# Reading a minibinder interface, swap by swap

The target is a protein from Pseudomonadota annotated as Photosystem I P700 chlorophyll a apoprotein A2, and the sequence here may be one domain of it.

Target sequence: MFKKTLITFALAAALVGCVSQSTYNQEVQTANTYAGQSKAYQALDAQLQQEIKADQVRIKELQGRLTVTLIDEIVFSSGSAQMNAKGREALEKIVGTLQSVTDKRIVVRGYTDDEPIGPELRQRYPTNWELSTARSSDVVRFLQAKGMDPTRLEASGFGQYQPVANNSTPAGRRENRRIEIVLTDMNF

The starting minibinder, 66 residues long: MKLFVIIYYRDGDEEYKIKVRKEDEPEPFMVVTVHKSYLKLFIKQAYEIYGKMGYDIKIKIKKLKQ

The predicted pose of the binder on its target:
Amino acid sequence: MFKKTLITFALAAALVGCVSQSTYNQEVQTANTYAGQSKAYQALDAQLQQEIKADQVRIKELQGRLTVTLIDEIVFSSGSAQMNAKGREALEKIVGTLQSVTDKRIVVRGYTDDEPIGPELRQRYPTNWELSTARSSDVVRFLQAKGMDPTRLEASGFGQYQPVANNSTPAGRRENRRIEIVLTDMNF
Amino acid sequence: MKLFVIIYYRDGDEEYKIKVRKEDEPEPFMVVTVHKSYLKLFIKQAYEIYGKMGYDIKIKIKKLKQ
Repeated sequence: MFKKTLITFALAAALVGCVSQSTYNQEVQTANTYAGQSKAYQALDAQLQQEIKADQVRIKELQGRLTVTLIDEIVFSSGSAQMNAKGREALEKIVGTLQSVTDKRIVVRGYTDDEPIGPELRQRYPTNWELSTARSSDVVRFLQAKGMDPTRLEASGFGQYQPVANNSTPAGRRENRRIEIVLTDMNF
Repeated sequence: MKLFVIIYYRDGDEEYKIKVRKEDEPEPFMVVTVHKSYLKLFIKQAYEIYGKMGYDIKIKIKKLKQ
């Protein structure tokens, strides 16, 4: 958490003059920034829960990072790296909230299960590395087309090697086939 | 034709950012994050797949500033 020690030390030094207006203004601005970020995260959470079924989206906050998880079958047509109409509709509903969090980078992460790419797609996507790249990139292109600043956007494929469920079951593979939209610090 | 496998890392990171592009295309067709325990497997797969397609695979390693 930031250089509070330096700010606190400067505040102590300013007390000699009985005035700490500069330090006070910095602390108020910092608090207002955090309050604004927390409100935006809460608004995004509330909006997603109202507009997307709870079993189709998960929202998690860890270490100040808000992660929105969408299951691929909701977002992409079968065997495709292009979003379907439902995926575009779901993401369109949250674009305004994502835009309002201007001091965060938005990283789109694509994940797969451990199943090999089928014969019809293997020529274009030989492995789940290529597929997850293509899917995360399509989401980023959509967000940019809806007006998001491209300097805030990043896409990355993760392939099949970070499962969140057991790949030996159909239900686990469905959970692993997912897109994560992560709001993180700009320098990350 | 050459295929560049560009591996970005920082000291202490557990993951590599890897971009793969054809030498005649400015944009990579693969942008992935690979945990360090899977780096050897990733490179092996690249040689098996793209080597069989006839690409001359060139590995480039770039240390990011800390």

The site on the target centres on a strand running from E154 to G157 and a helix carrying W129, E130 and T133. Nearby loops contribute P126, F158, Y161 and Q162. The binder pairs its third strand with the target's strand and lays its helix across the target's P126, W129 and Y161.

Every structure and binding effect described here is a computational prediction, not a measurement. Each round makes swaps in the best binder so far, called the parent.

## Round 1: F to I at position 29, Y to H at position 38

Problem: F29, on the binder's third strand, grazes target E130 and T133, while Y38, on its helix, rests against target Y161. What happens with isoleucine and histidine in their places?

Solution: The variant is inferior by the score. I29 grazes only T133, H38 still meets Y161, and binder M30 gains contact with T133. Smaller side chains may bury less surface, but neither swap can be blamed alone.

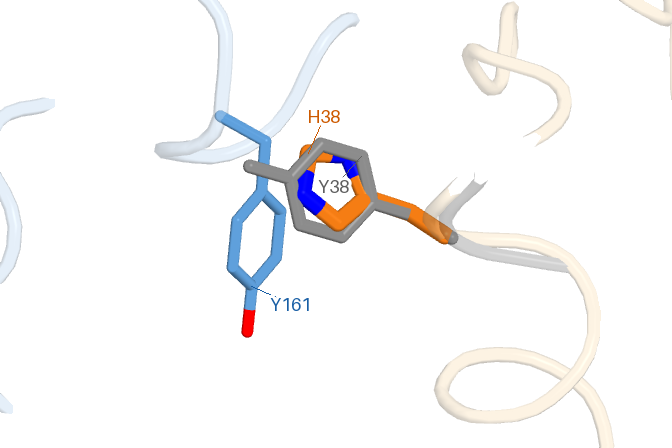
Y to H at position 38 beside target Y161, with the old side chain gray, the new one orange and target residues blue. These views use one predicted model apiece and draw its polar contacts as dashes; only those that persist from model to model count as bonds in the text.

## Round 2: E to D at position 15, H to R at position 35

Problem: E15, on the binder's second strand, hydrogen-bonds to target Q162. H35, on the third, has no steady partner on the target. How do a shorter acid and a long, basic side chain fare?

Solution: By the score this pair is superior, and both swaps pass into the new parent. D15 and R35 each only brush Q162, and the hydrogen bond is gone, so the contacts do not explain the gain.

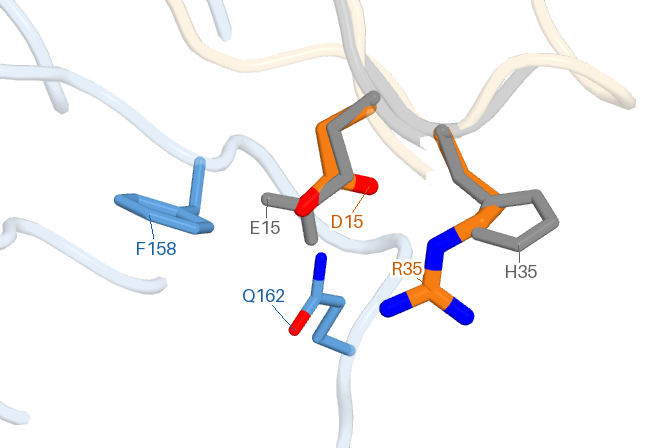
E to D at position 15 and H to R at position 35, with target F158 and Q162.

## Round 3: R to H at position 35

Problem: Binder R35 lightly touches target Q162. What if histidine returns while D15 stays?

Solution: The reversal is inferior by the score, so R35 is kept. Histidine again finds no steady contact. This isolates a benefit from arginine, perhaps through its reach or charge, though D15's own contribution remains unknown.

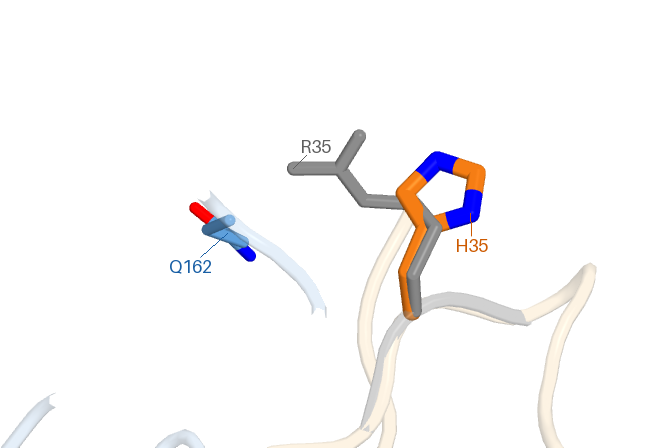
R to H at position 35, near target Q162.

## Round 4: Y to L at position 50

Problem: Y50, on the binder's helix, hydrogen-bonds to target E130. How does leucine do there?

Solution: It is far inferior by the score, and the binder can no longer be placed reliably on the target. Leucine has neither tyrosine's reach nor its hydroxyl, so losing the bond to E130 is a likely cause.

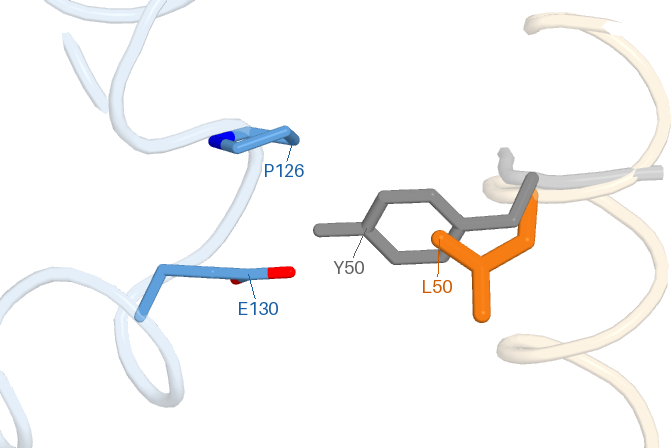
Y to L at position 50, overlaid on the parent's pose, with target P126 and E130.

## Round 5: L to Q at position 41, Y to F at position 50

Problem: On the binder's helix, L41 leans on target Y161 and Y50 bonds to target E130. What follows when the first turns polar and the second becomes a plain aromatic ring?

Solution: The result is far inferior by the score, with no dependable pose. That fits a need for the tyrosine hydroxyl, but glutamine may also spoil a nonpolar contact, and the two effects cannot be separated.

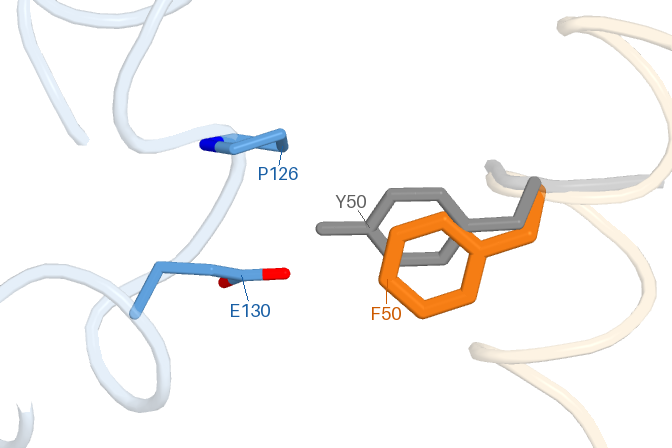
Y to F at position 50, overlaid on the parent's pose, with target P126 and E130.

## Round 6: T to L at position 33, Y to I at position 38

Problem: T33, on the binder's third strand, hydrogen-bonds to target S156, pairs backbones with G157 and touches F158. Binder Y38 lies against target Y161. What do two aliphatic replacements bring?

Solution: They give a design far inferior by the score. L33 keeps G157 and F158 but loses the bonds to S156. I38 meets target W129 as well as Y161, and binder M30 picks up target T133. The added packing plausibly fails to repay the lost hydrogen bonds, although isoleucine, branched close to the backbone, may also suit the helix poorly.

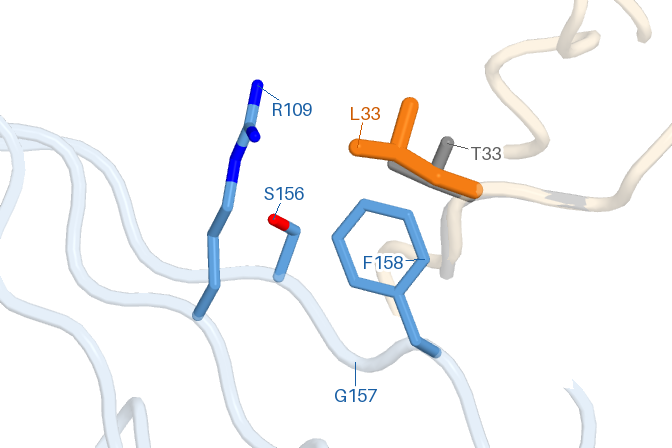
T to L at position 33, with target R109, S156, G157 and F158.

## Round 7: Y to N at position 38

Problem: Binder Y38 sets its ring against target Y161. What does a small, polar asparagine do instead?

Solution: The two designs are about level by the score, and the parent stays. N38 scarcely reaches Y161, which suggests that the tyrosine ring brings little net benefit here.

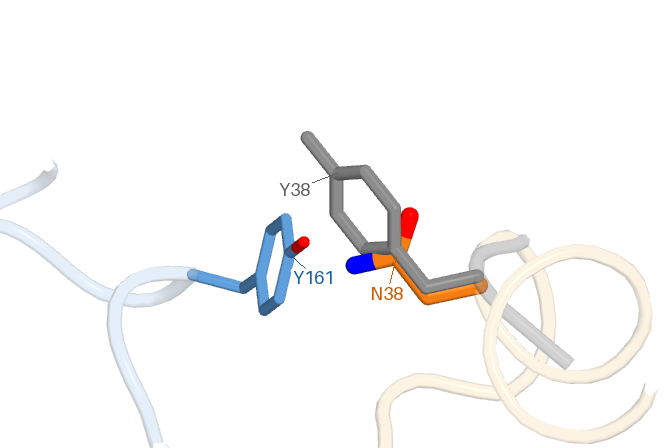
Y to N at position 38, beside target Y161.

## Round 8: M to Y at position 30

Problem: M30, on the binder's third strand, lies against target W129 and E130. How does an aromatic ring compare?

Solution: Tyrosine is far inferior by the score and leaves the binder's placement uncertain. Flexible methionine probably follows the surface of the target helix in a way that a broad, rigid ring cannot.

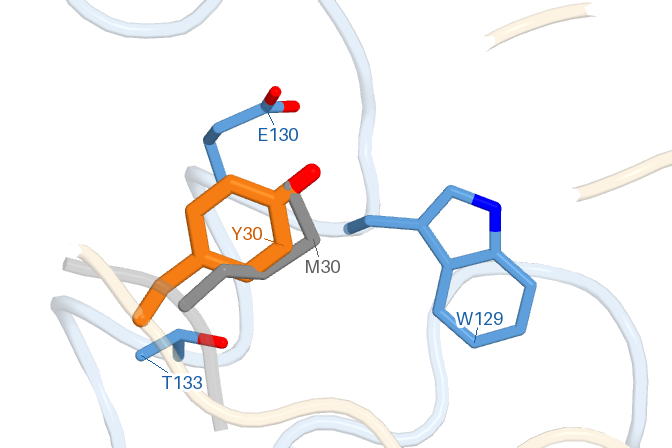
M to Y at position 30, overlaid on the parent's pose, with target W129, E130 and T133.

## Round 9: V to I at position 34

Problem: V34, on the binder's third strand, sits against target W129. What difference does one more carbon make?

Solution: By the score, the variant is far inferior. I34 still contacts W129, so no lost partner explains the drop. The space may simply be too snug for anything larger than valine.

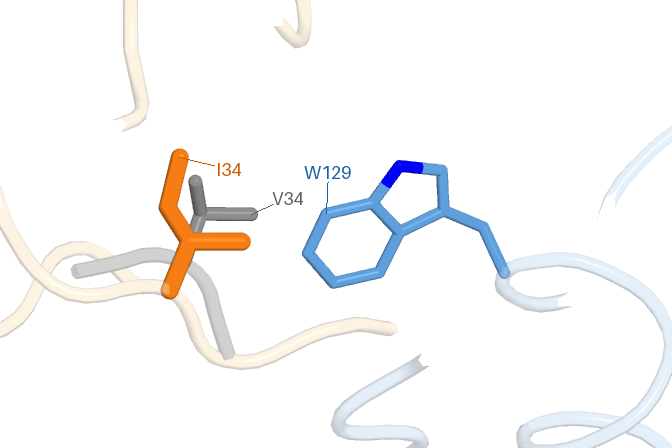
V to I at position 34, beside target W129.

## Round 10: R to Q at position 35, F to V at position 42

Problem: Binder R35 brushes target Q162, and F42, on the binder's helix, presses against target W129. What comes of a neutral amide at the first and a smaller hydrophobe at the second?

Solution: Together they are far inferior by the score, and no trustworthy pose emerges. Valine probably leaves a gap beside W129, but round 3 shows that removing arginine can carry its own cost.

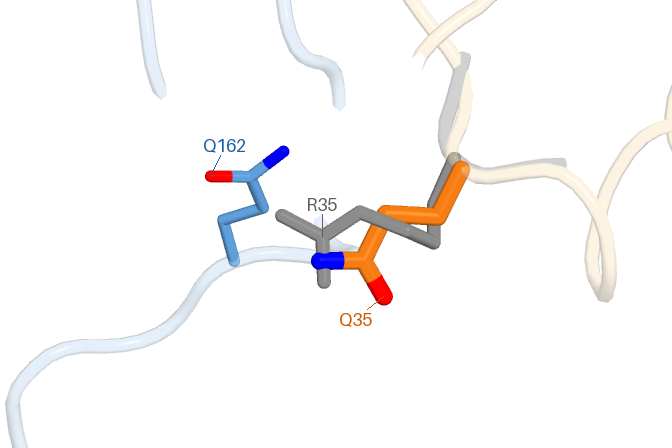
R to Q at position 35, overlaid on the parent's pose, with target Q162.

## Round 11: Y to L at position 38

Problem: The parent's Y38 contacts target Y161. How does leucine compare?

Solution: Leucine is superior by the score and joins D15 and R35 in the parent. L38 keeps the contact with Y161. It may work by combining nonpolar packing with a strong preference for helices, which asparagine lacks. Histidine and isoleucine also reach Y161 and favor helices less, though their companion swaps blur the comparison.

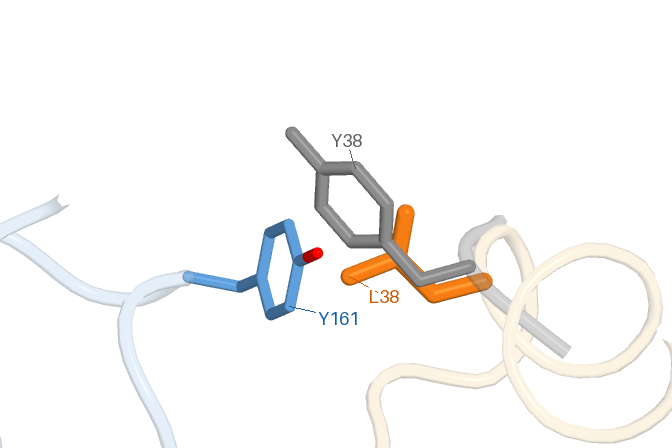
Y to L at position 38, beside target Y161.

## Round 12: F to R at position 42

Problem: Binder F42 meets the indole ring of target W129. What happens when arginine faces that ring?

Solution: The design is far inferior by the score, and its docking becomes uncertain. Arginine can stack on tryptophan, but here it probably brings a charge into a nonpolar cluster that includes binder V32 and V34.

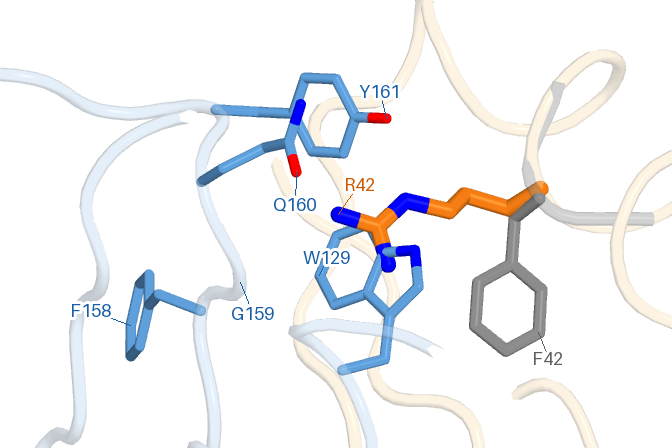
F to R at position 42, overlaid on the parent's pose, with target W129 and F158 through Y161.

## Round 13: K to I at position 17

Problem: K17, on the binder's second strand, forms a salt bridge with target E154. What is the effect of isoleucine, an uncharged residue common in strands?

Solution: This swap is far inferior by the score, with no reliable placement. Isoleucine cannot pair with E154, which suggests that the salt bridge helps hold the binder's sheet in position.

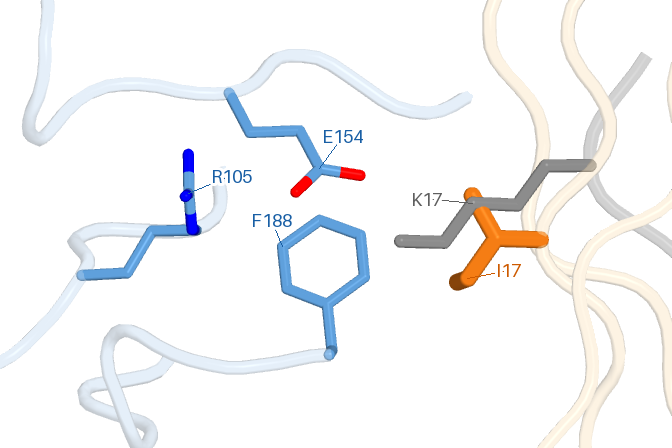
K to I at position 17, with target R105, E154 and F188.

## Round 14: Y to D at position 50

Problem: Binder Y50 offers its hydroxyl to target E130. How does another polar residue, aspartate, fare?

Solution: Aspartate is far inferior by the score, and the pose is again in doubt. Short and negatively charged, it probably cannot donate the hydrogen bond and may repel E130.

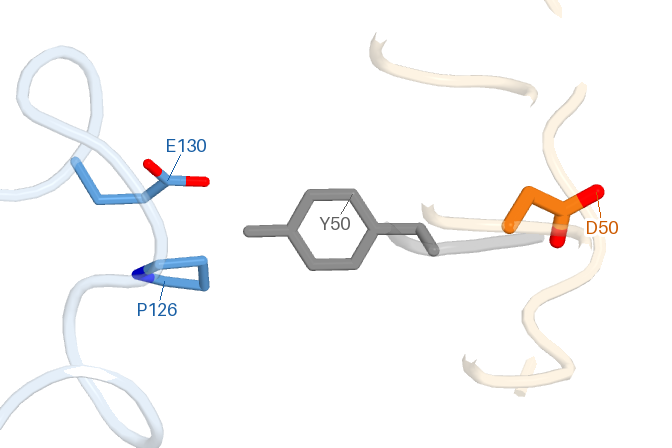
Y to D at position 50, overlaid on the parent's pose, with target P126 and E130.

## Round 15: M to L at position 30, V to R at position 31

Problem: Binder M30 touches target W129 and E130, while the backbone of V31 hydrogen-bonds to target T133 and G157. What do leucine and arginine do to this stretch?

Solution: By the score the pair is far inferior, and the complex has no convincing arrangement. Branched leucine may fit less well than methionine, or losing strand-favoring valine may unsettle the backbone pairing.

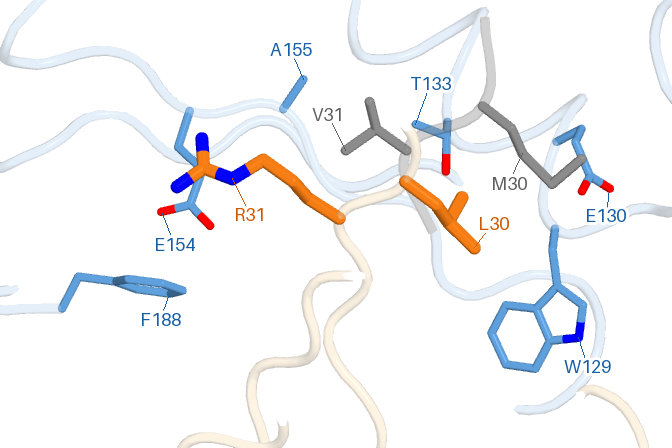
M to L at position 30 and V to R at position 31, with target W129, E130, T133, E154, A155 and F188.

## Round 16: Y to L at position 50

Problem: The parent now carries L38, and its Y50 still bonds to target E130. How does leucine at position 50 behave in this setting?

Solution: As in round 4, it is far inferior by the score and yields no reliable pose. L38 apparently does not make up for what Y50 provides.

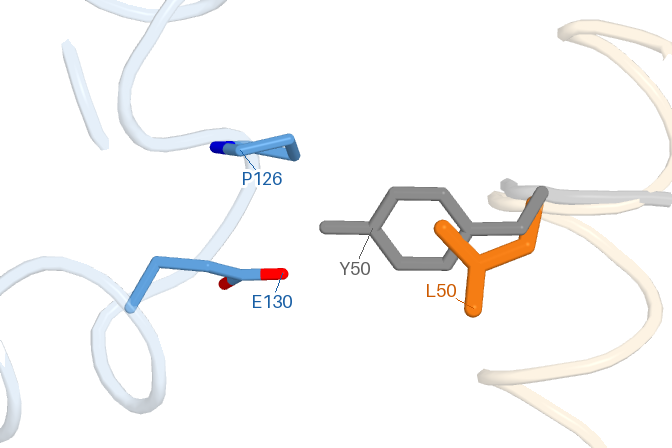
Y to L at position 50, overlaid on the parent's pose, near target P126 and E130.

## Round 17: M to L at position 30, R to N at position 35

Problem: Binder M30 rests on target W129 and E130, and R35 grazes target Q162. What results from leucine and asparagine there?

Solution: The variant is far inferior by the score, its position on the target unresolved. Both designs with L30 fare badly, which hints at a preference for methionine, but each carries another swap that could be responsible.

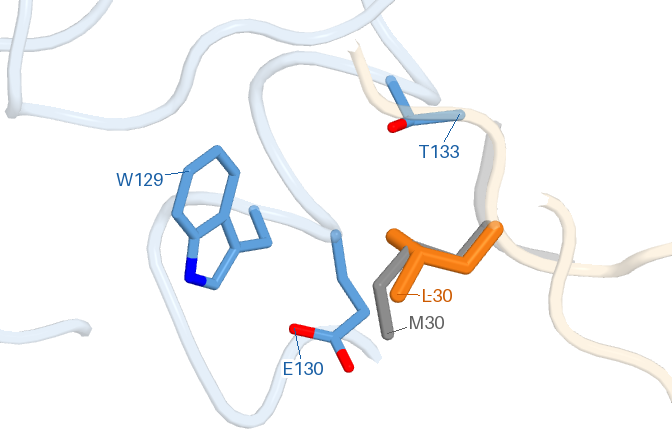
M to L at position 30, with target W129, E130 and T133.

## Round 18: M to R at position 53

Problem: M53, on the binder's helix, makes no lasting contact with the target. What does arginine change?

Solution: The design is superior by the score, and the swap is kept. R53 hydrogen-bonds to the backbone of target R122 and Q123 and lies against Q123. Its long side chain probably reaches free carbonyl oxygens on that helical segment, extending the interface without sacrificing an existing contact.

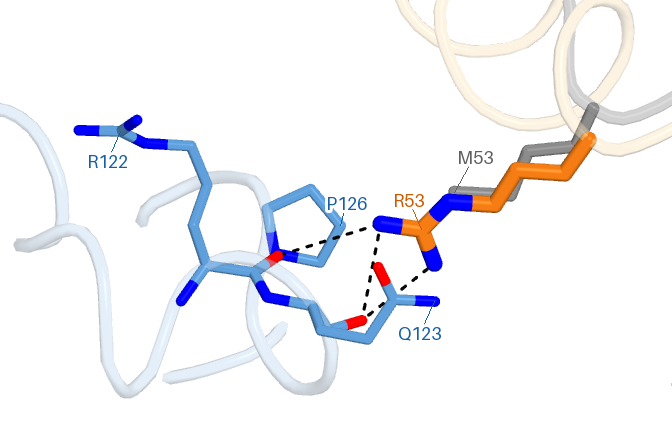
M to R at position 53, with target R122, Q123 and P126.

## What this target wants from a binder

The best design overall comes from round 18 and is far superior to the start by the score. It carries E to D at position 15, H to R at position 35, Y to L at position 38 and M to R at position 53, and its interface is predicted with confidence.

Final sequence: MKLFVIIYYRDGDEDYKIKVRKEDEPEPFMVVTVRKSLLKLFIKQAYEIYGKRGYDIKIKIKKLKQ

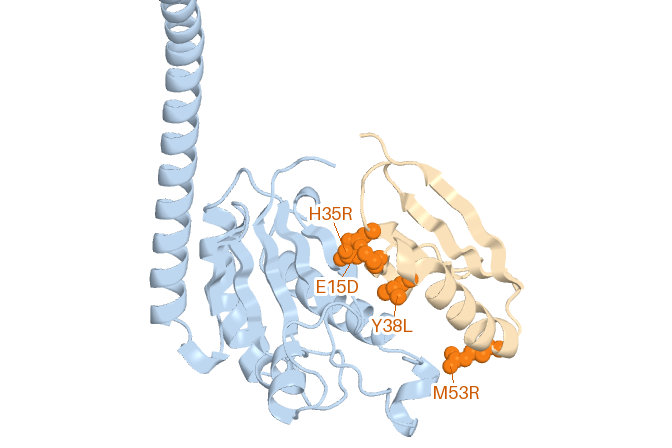
The whole final complex, with the target pale blue, the binder pale orange and side chains that differ from the start as orange spheres.

The predictions favor a binder strand whose V31 and T33 pair with the backbone of target G157, with the threonine also bonding to S156. Around target W129 they favor closely fitted nonpolar side chains: binder M30, V32, V34 and F42. Binder Q45 hydrogen-bonds to that tryptophan and I49 covers target P126, though neither is varied here.

Beyond this core, the predictions favor tyrosine at position 50 for target E130, lysine at 17 for target E154, and leucine at 38, alongside L41, for target Y161. Arginine is favored at 53, where it reaches the target backbone, and at 35, for less clear reasons.

They disfavor extra bulk at positions 30 and 34, a positive charge at 42, and giving up the polar pairings at 17 and 50, and possibly 33. The predicted gains come from the edges of the interface, with its core left intact.